# Editing an antibody against a proline-rich, acidic surface

A proline in the middle of a run of three is the most distinctive residue of this site on an ABM domain-containing protein. The run lies in a loop next to a glutamate, and the site continues across neighbouring strands to another loop rich in prolines and acidic residues.

Target sequence: MSVALMWEARAEAGRGPELLDWARAQALEPPPVRRETFRAPQDRVLVITWWDAPYEAEVPELPAPPPELVSRPPHRWRFEPAD

Starting antibody Fv: VH: DVQLQESGPSLVKPSQTLSLTCSVTGDSIRIYIWSWIRKFPGNRLEYMGYVTYDGRTKYNPSLKSRISITRDTSKNQYYLDLNSVTTEDTATYYCANASGDYWGQGTLVTVSA VL: DIVLTQSPATLSVTPGNSVSLSCRASQSVRSYFHWYQQKSHESPRLLIKYASFRASGIPSRFRGRGRGTRFRLSINSVETEDFGMYFCQQIGKFPYTFGGGTKLEIK

Backbone model:
């Protein structure tokens, strides 16, 4: 049983590196079985966490960033393995 | 299928270091989180700590700085070292994955002079 | 540390009857909560993960429920292979503490 959580946020213009550092600093307890952080153009940051948990299970999630750091609320989606 | 197996000494003298190995088959320890748990006489379970896929560790504060969990991904093994043991460390030691789906058989370690 | 208090300490039951085991946490662990069975000379066997989800291969007679500080494990129509120890575990706040156990024994 596994579930992947996508967390994606967009920083205020030019603050992408600060958002990346903030996202990397967020501890999750219990920890995911795997965690990956990505950056993209237009000050975007993506964090994917994998969990050995049922799809419906409540698992730790990254919080919303400080409001002044982002241009919008983070996008959050839940996925299960297709393969 | 994932299988875990503990190995190491069954008897350790006080003040020595207790060293155990968990051998994992059926999946790579480079993925997931791996833990050590012990069961004392009288059915009390204690979560000792874990090591993550990228090698980070977290240890139960009750063990202070006595505990170390390490791994060797080339051998697909992870390890427990517990230093300065006393008779109160006598327990059955288990390795397990963090989700609790897979446990080793357990190994009884007696600390006695 | 979060203290888990299991009750009762011992449950005597005739096979075919149903039972409910309780576990109370000293503070909220949301649904970050597991149940294990352990028979003599065996390793713990995960029964319920995240409060209410049966682990792989666990019969439907086992059902978990609860959230926050109060959790229950129900066993409908207890079978002879169900006798043994039952432990709860929280995984909401490290260290991931266990309850003291409930012994399920034949009446």
């Amino acid at each position: 049983m596994s579930v992947a959580l996508m967390w994606e946020a967009r920083a205020e213009a030019g603050r992408g590196p600060e958002l990346l550092d903030w996202a990397r600093a967020q501890a999750l307890e219990p920890p995911p079985v795997r965690r990956e952080t990505f950056r993209a153009p237009q000050d975007r940051v993506l964090v994917i966490t994998w969990w050995d948990a049922p799809y419906e299970a409540e698992v730790p999630e990254l919080p919303a960033p400080p409001p002044e750091l982002v241009s919008r609320p983070p996008h959050r989606w839940r996925f299960e393995p297709a393969d | 299928d994932v299988q875990l197996q503990e190995s190491g000494p069954s008897l350790v003298k006080p003040s020595q270091t207790l060293s155990l190995t968990c051998s994992v088959t059926g999946d790579s320890i480079r993925i997931y989180i791996w833990s050590w748990i012990r069961k004392f006489p009288g059915n009390r379970l204690e979560y000792m700590g874990y090591v993550t896929y990228d090698g980070r560790t977290k240890y139960n504060p009750s063990l202070k700085s006595r505990i170390s969990i390490t791994r060797d991904t080339s051998k697909n093994q992870y390890y427990l070292d517990l230093n300065s043991v006393t008779t109160e460390d006598t327990a059955t030691y288990y390795c397990a994955n963090a989700s609790g789906d897979y446990w080793g058989q357990g190994t009884l370690v007696t600390v006695s002079a | 540390d979060i203290v888990l208090t299991q009750s009762p300490a011992t449950l005597s039951v005739t096979p075919g009857n149903s039972v409910s085991l309780s576990c109370r946490a000293s503070q909220s662990v949301r649904s970050y909560f597991h149940w294990y069975q352990q028979k003599s000379h065996e390793s713990p066997r995960l029964l319920i993960k995240y409060a209410s989800f049966r682990a792989s291969g666990i019969p439907s007679r086992f059902r978990g429920r609860g959230r926050g500080t109060r959790f229950r494990l129900s066993i409908n129509s207890v079978e002879t292979e169900d006798f043994g120890m039952y432990f709860c575990q929280q995984i909401g706040k490290f260290p991931y503490t266990f309850g003291g156990g409930t012994k399920l024994e034949i009446k």

Numbering is sequential along each chain, not by an antibody scheme. Binder residues are labelled heavy or light, and all others belong to the target. Every structure and every verdict on binding here was computed, not measured.

At the start, the heavy chain covered the central proline, P31, and the strand from V33 to R35. The light chain covered P30 and much of the loop from A53 to P60, and both chains met E29 and D52. Each design was made from the baseline, the best design so far, and compared with it.

## 1. Heavy A98L

Heavy A98, in CDR-H3, had no stable contact with the target. With leucine there, the modelled interface improved. The longer side chain reached P31, probably adding nonpolar contact with a ring that alanine was too short to touch. This design became the baseline.

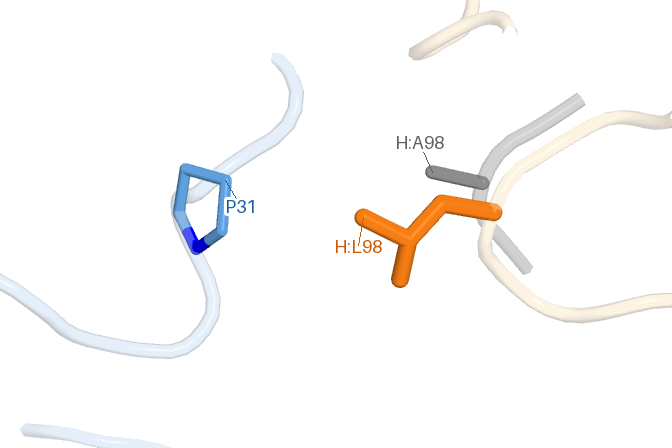
Heavy A98L near P31, with the old side chain gray, the new one orange and target residues blue. Here and below, any dashes link polar atoms that lie close in one sampled model; a bond that most other predictions lack is treated as absent in the text.

## 2. Light R30Q, Y32W and Y50N

In CDR-L1, light R30 formed a salt bridge with E58, and light Y32 lay against P30, E58, V59 and P60. Light Y50, in CDR-L2, covered A53, P54 and A57. The three edits together were predicted to impair binding severely.

The variant could not be placed reliably on the target. Losing a charge, enlarging one ring and removing another could each have contributed.

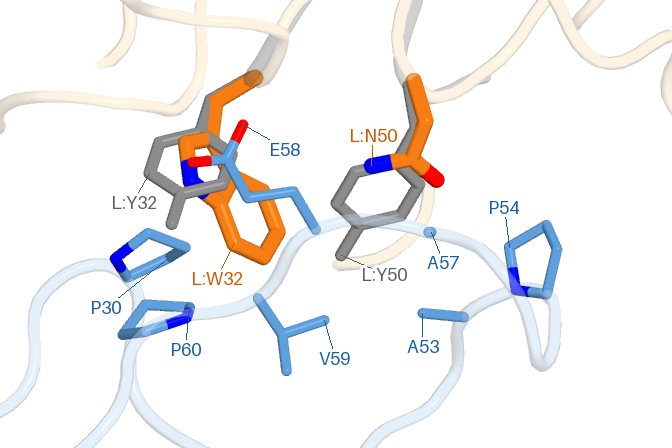
Light Y32W and Y50N, overlaid on the earlier pose, near P30, P54, E58 and P60.

## 3. Heavy D101G

Heavy D101, in CDR-H3, sat close to the like-charged D52. Replacing it with glycine was predicted to be harmless but no help, and the baseline stayed. Glycine made no lasting contact, and the salt bridge from light K49 to D52 disappeared. That loss may have offset any relief from repulsion.

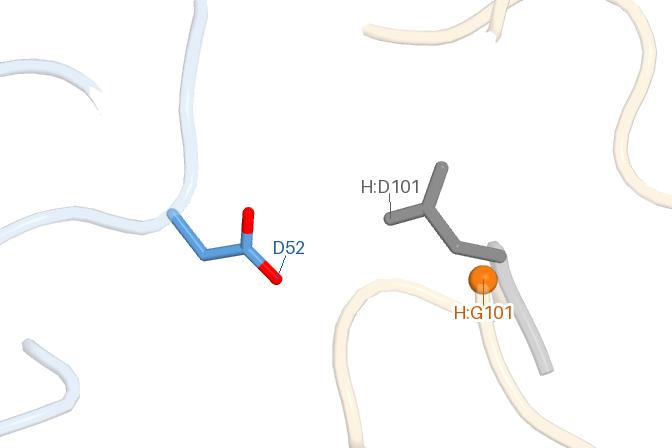
Heavy D101G near D52.

## 4. Light F53R

Light F53, in CDR-L2, rested on P54, E56 and A57. With arginine in its place, the design was predicted to bind far worse, and no dependable pose emerged. A positive charge near E56 looks attractive, but the flat nonpolar ring probably mattered more on a patch that also presents proline and alanine.

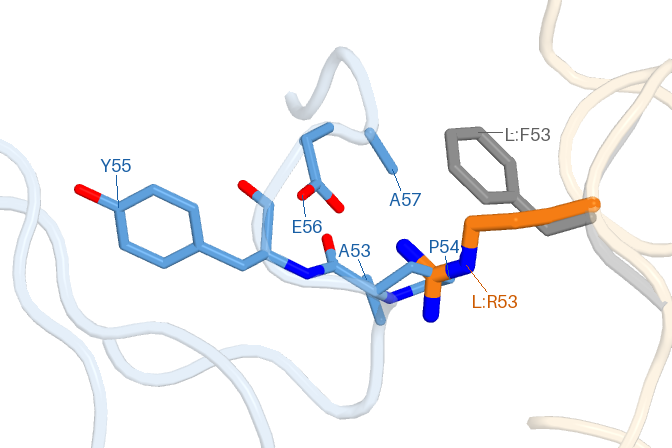
Light F53R, overlaid on the earlier pose, beside the loop from A53 to A57.

## 5. Light I91W

Light I91, in CDR-L3, only grazed P30. The modelled interface deteriorated when it became tryptophan.

The indole did settle against P30, and new hydrogen bonds linked heavy Y50 to E29 and light Y32 to the V59 backbone. However, light Y32 left P30 and light K49 lost its salt bridge. The bulky double ring may have won its contact at a neighbour's expense.

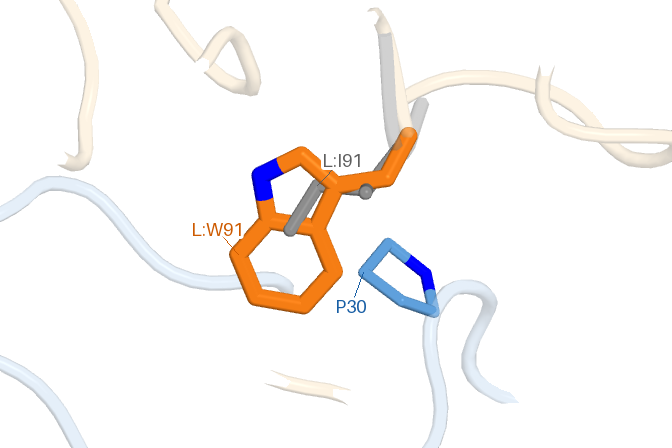
Light I91W near P30.

## 6. Light F53K

Lysine was next to replace the light F53 ring over P54, E56 and A57. The edit was predicted to be very harmful, and the binding geometry became uncertain. As with arginine, a flexible cation was apparently a poor substitute for the ring.

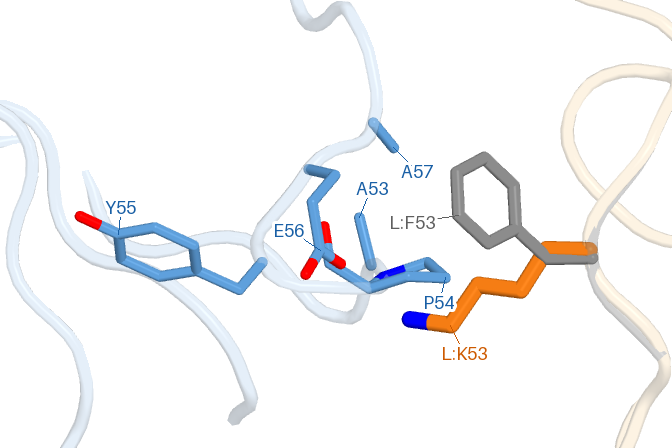
Light F53K, overlaid on the earlier pose, beside residues A53 to A57.

## 7. Heavy Y53R with light F53T and F94G

Heavy Y53, in CDR-H2, lay along V33 and R34 and hydrogen-bonded to the R35 backbone. Light F53 covered P54, E56 and A57, while light F94, in CDR-L3, brushed E29. Predicted binding fell sharply when all three were replaced.

No trustworthy pose remained. Three aromatic rings had gone, and the new arginine may have been repelled by R34 and R35, but these effects cannot be separated.

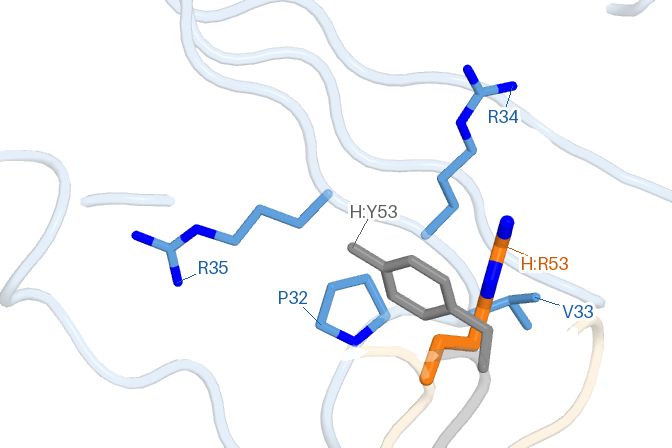
Heavy Y53R near P32, V33, R34 and R35.

## 8. Light Y96R

Light Y96, in CDR-L3, touched E29 and P30 and hydrogen-bonded to E29. Arginine here was predicted to impair binding.

It formed no salt bridge with E29 and merely skimmed P30 and P31. Heavy Y50 picked up a hydrogen bond to E29, but heavy Y53 lost its bond to R35 and heavy I33 left V33. Opposite charges help only if the geometry lets them meet, and tyrosine seems to have been better placed.

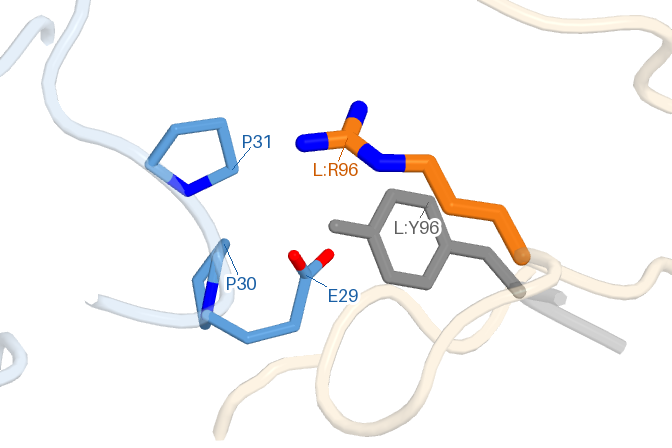
Light Y96R near E29, P30 and P31.

## 9. Heavy Y53K and L98A with light Y32F

Heavy Y53 held the strand from V33 to R35, heavy L98 touched P31, and light Y32 spanned P30 and E58 to P60. This combination was predicted to bind much worse.

Neither the lysine nor the restored alanine kept a stable contact. Light F32 still covered E58 to P60 but missed P30. Giving up the leucine probably cost something, given design 1, although it need not explain the whole decline.

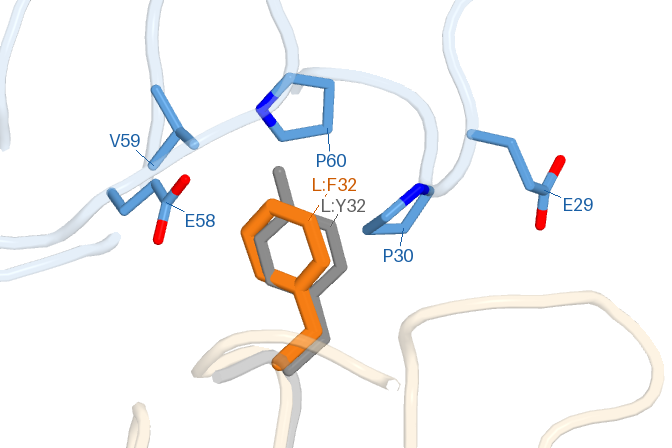
Light Y32F near E29, P30, E58, V59 and P60.

## 10. Light F94Y

Light F94 had only a glancing contact with E29. Adding a hydroxyl left the modelled interface about as good as before. The tyrosine lay more fully against E29, and heavy Y50 gained a hydrogen bond to that glutamate. These extra contacts brought no clear predicted benefit, and the edit was not kept.

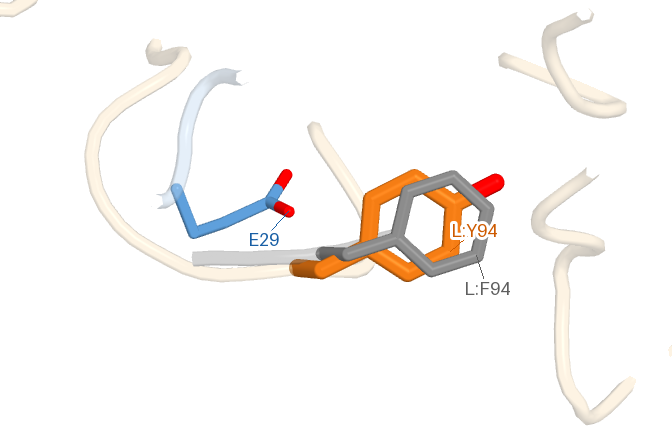
Light F94Y near E29.

## 11. Heavy L98V

Heavy L98, in contact with P31, was shortened to valine. The modelled interface deteriorated markedly. Valine had no steady hold on the target, and light Y50 shifted from P54 to V59. Neither alanine nor valine reached P31, which suggests that length mattered here as well as hydrophobicity. The contacts do not fully explain the size of the drop.

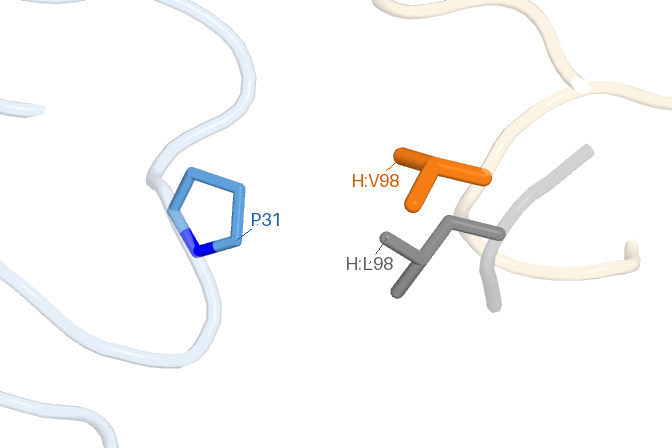
Heavy L98V near P31.

## 12. Heavy Y50I with light Y32G and F53I

Heavy Y50, in CDR-H2, sat against P31. Light Y32 covered P30 and E58 to P60, and light F53 covered P54, E56 and A57. Replacing all three was predicted to be highly damaging, and the complex could not be modelled with confidence. Each ring had faced a proline, so the smaller residues may have left too little complementary surface.

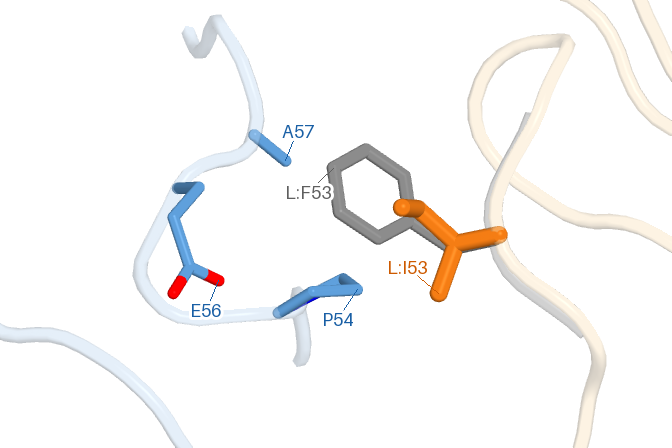
Light F53I, overlaid on the earlier pose, near P54, E56 and A57.

## 13. Light I91F

Light I91, still in marginal contact with P30, became phenylalanine. This edit was predicted to improve binding and joined heavy A98L in the baseline.

The ring rested on P30, heavy Y50 gained a hydrogen bond to E29, and light K49 lost its salt bridge. Tryptophan had done all of that too, but phenylalanine did not draw light Y32 off P30. A single ring was probably the right size for the space.

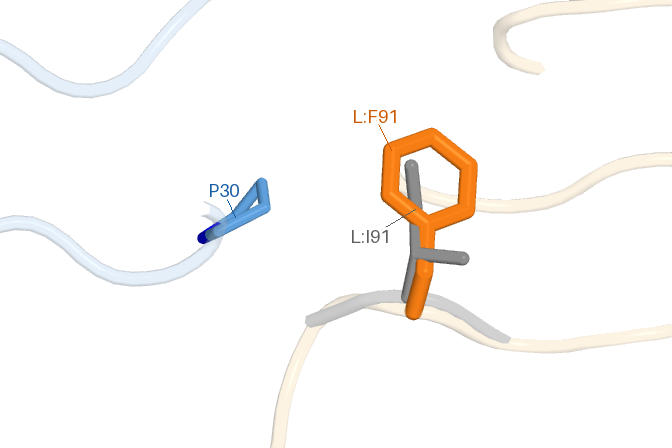
Light I91F near P30.

## 14. Heavy S99N with light F53M and Y96N

Heavy S99, in CDR-H3, hydrogen-bonded to D52, as light Y96 did to E29. Light F53 lay over P54, E56 and A57. With the three edits, the design was predicted to bind far worse.

Both hydrogen bonds vanished: heavy N99 only brushed V33 and D52, and light N96 made no stable contact. Light M53 touched A53 and P54 but not E56 or A57. Heavy Y53 also lost its bond to R35, so the damage may have been spread across the interface.

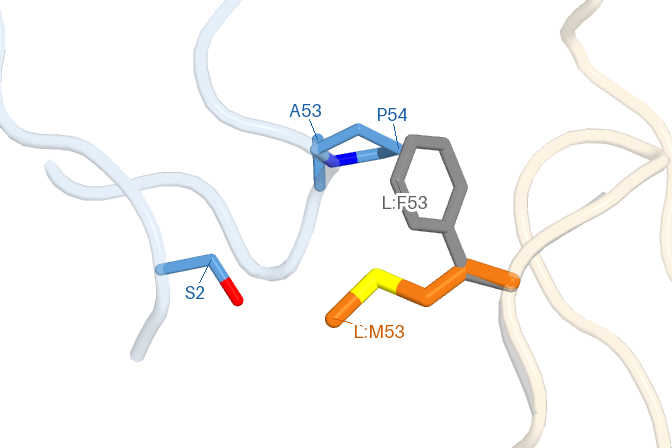
Light F53M near S2, A53 and P54, with the old binder overlaid on the new pose.

## 15. Heavy N97S with light F53Y and F91I

Heavy N97, in CDR-H3, grazed D52, light F53 covered P54, E56 and A57, and light F91 rested on P30. The modelled interface deteriorated greatly after these edits.

The serine lost touch with the target, and the tyrosine kept P54 and A57 but not E56. The restored isoleucine still met P30, though heavy Y50 lost its bond to E29. Reversing design 13 probably contributed, but these modest contact changes do not readily explain so large a decline.

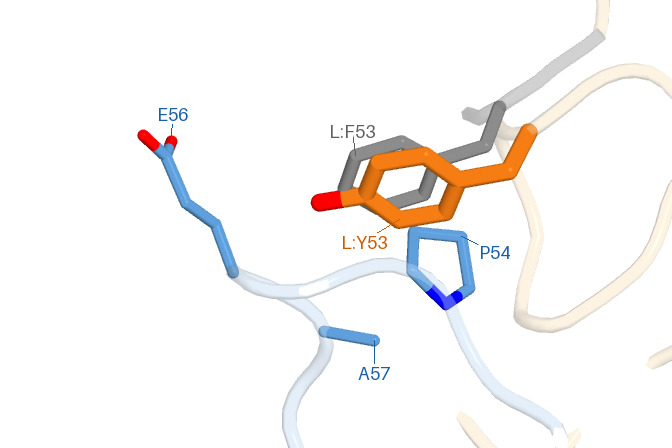
Light F53Y near P54, E56 and A57.

## 16. Heavy Y32G and T52I with light F94I

Heavy Y32, in CDR-H1, by now only skimmed D52. Heavy T52, in CDR-H2, had no stable contact, and light F94 brushed E29. Together the edits were predicted to be helpful, and all three entered the baseline.

Heavy G32 formed a backbone-to-backbone hydrogen bond with V33, heavy I52 reached P31, and light I94 lay against E29. Heavy I31 gained V33 and heavy I33 gained P32, while heavy L98 left P31 and heavy Y53 lost its bond to R35. Removing the tyrosine may have let CDR-H1 approach the strand, but no edit was tested alone.

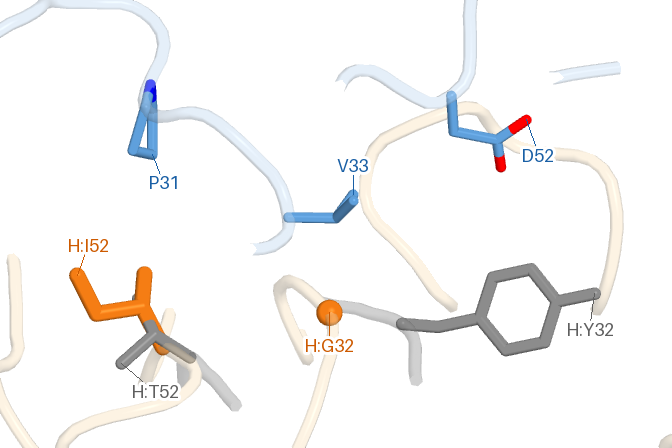
Heavy Y32G and T52I near P31, V33 and D52.

## 17. Heavy S99G

Heavy S99 touched D52 and hydrogen-bonded to it. Glycine left predicted binding essentially unchanged, so serine was kept. The new residue made only faint contact with D52, suggesting that this hydrogen bond contributed little in this baseline.

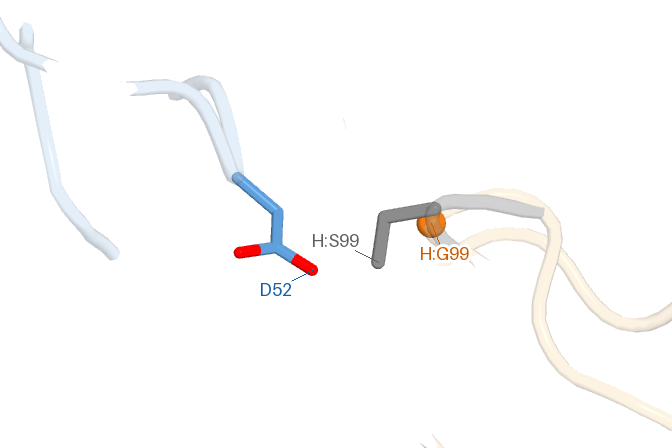
Heavy S99G near D52.

## The resulting antibody

Design 16 was the best overall, carrying heavy Y32G, T52I and A98L with light I91F and F94I. It had a confidently modelled interface and was predicted to bind far better than the starting antibody.

Final sequence: VH: DVQLQESGPSLVKPSQTLSLTCSVTGDSIRIGIWSWIRKFPGNRLEYMGYVIYDGRTKYNPSLKSRISITRDTSKNQYYLDLNSVTTEDTATYYCANLSGDYWGQGTLVTVSA VL: DIVLTQSPATLSVTPGNSVSLSCRASQSVRSYFHWYQQKSHESPRLLIKYASFRASGIPSRFRGRGRGTRFRLSINSVETEDFGMYFCQQFGKIPYTFGGGTKLEIK

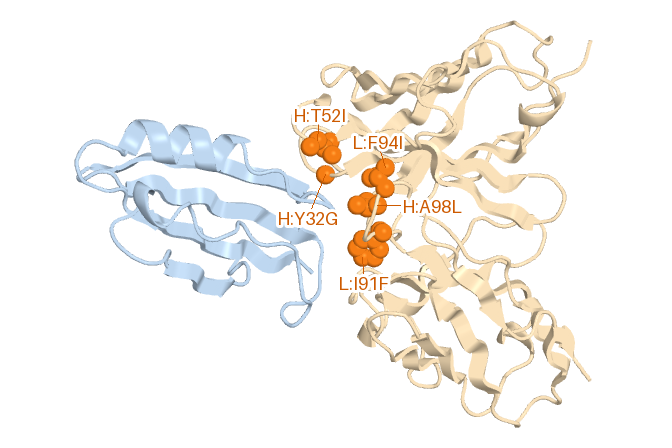
The final complex, with the target pale blue, the binder pale orange and side chains that differ from the start shown as orange spheres.

## What this target wants from a binder

The predictions favor well-fitted nonpolar side chains around the prolines. P30 suited phenylalanine at light 91, alongside light Y32. P31 was covered by heavy I33, Y50 and I52. Leucine was preferred at heavy 98, although its contact with P31 did not persist in the final model. On the loop around P54, the best design kept light Y50 and F53, and every design that replaced the latter was predicted to bind far worse.

Along V33 to R35, the favored arrangement was heavy I31 and Y53 against the strand, with a backbone hydrogen bond from heavy G32. That glycine and the isoleucines at heavy 52 and light 94 are supported only as a set.

Among the acidic residues, E29 took hydrogen bonds from heavy Y50 and light Y96. E58 paired with light R30 and R67, and D52 with light K49, though these salt bridges were never tested by single edits. Heavy 99 and 101 each tolerated glycine.

The predictions argue against swapping the rings at light 53 or 96 for positive charges, shortening heavy 98, or enlarging light 91 to tryptophan. Despite the acidic surface, they favor shape and reach over added charge.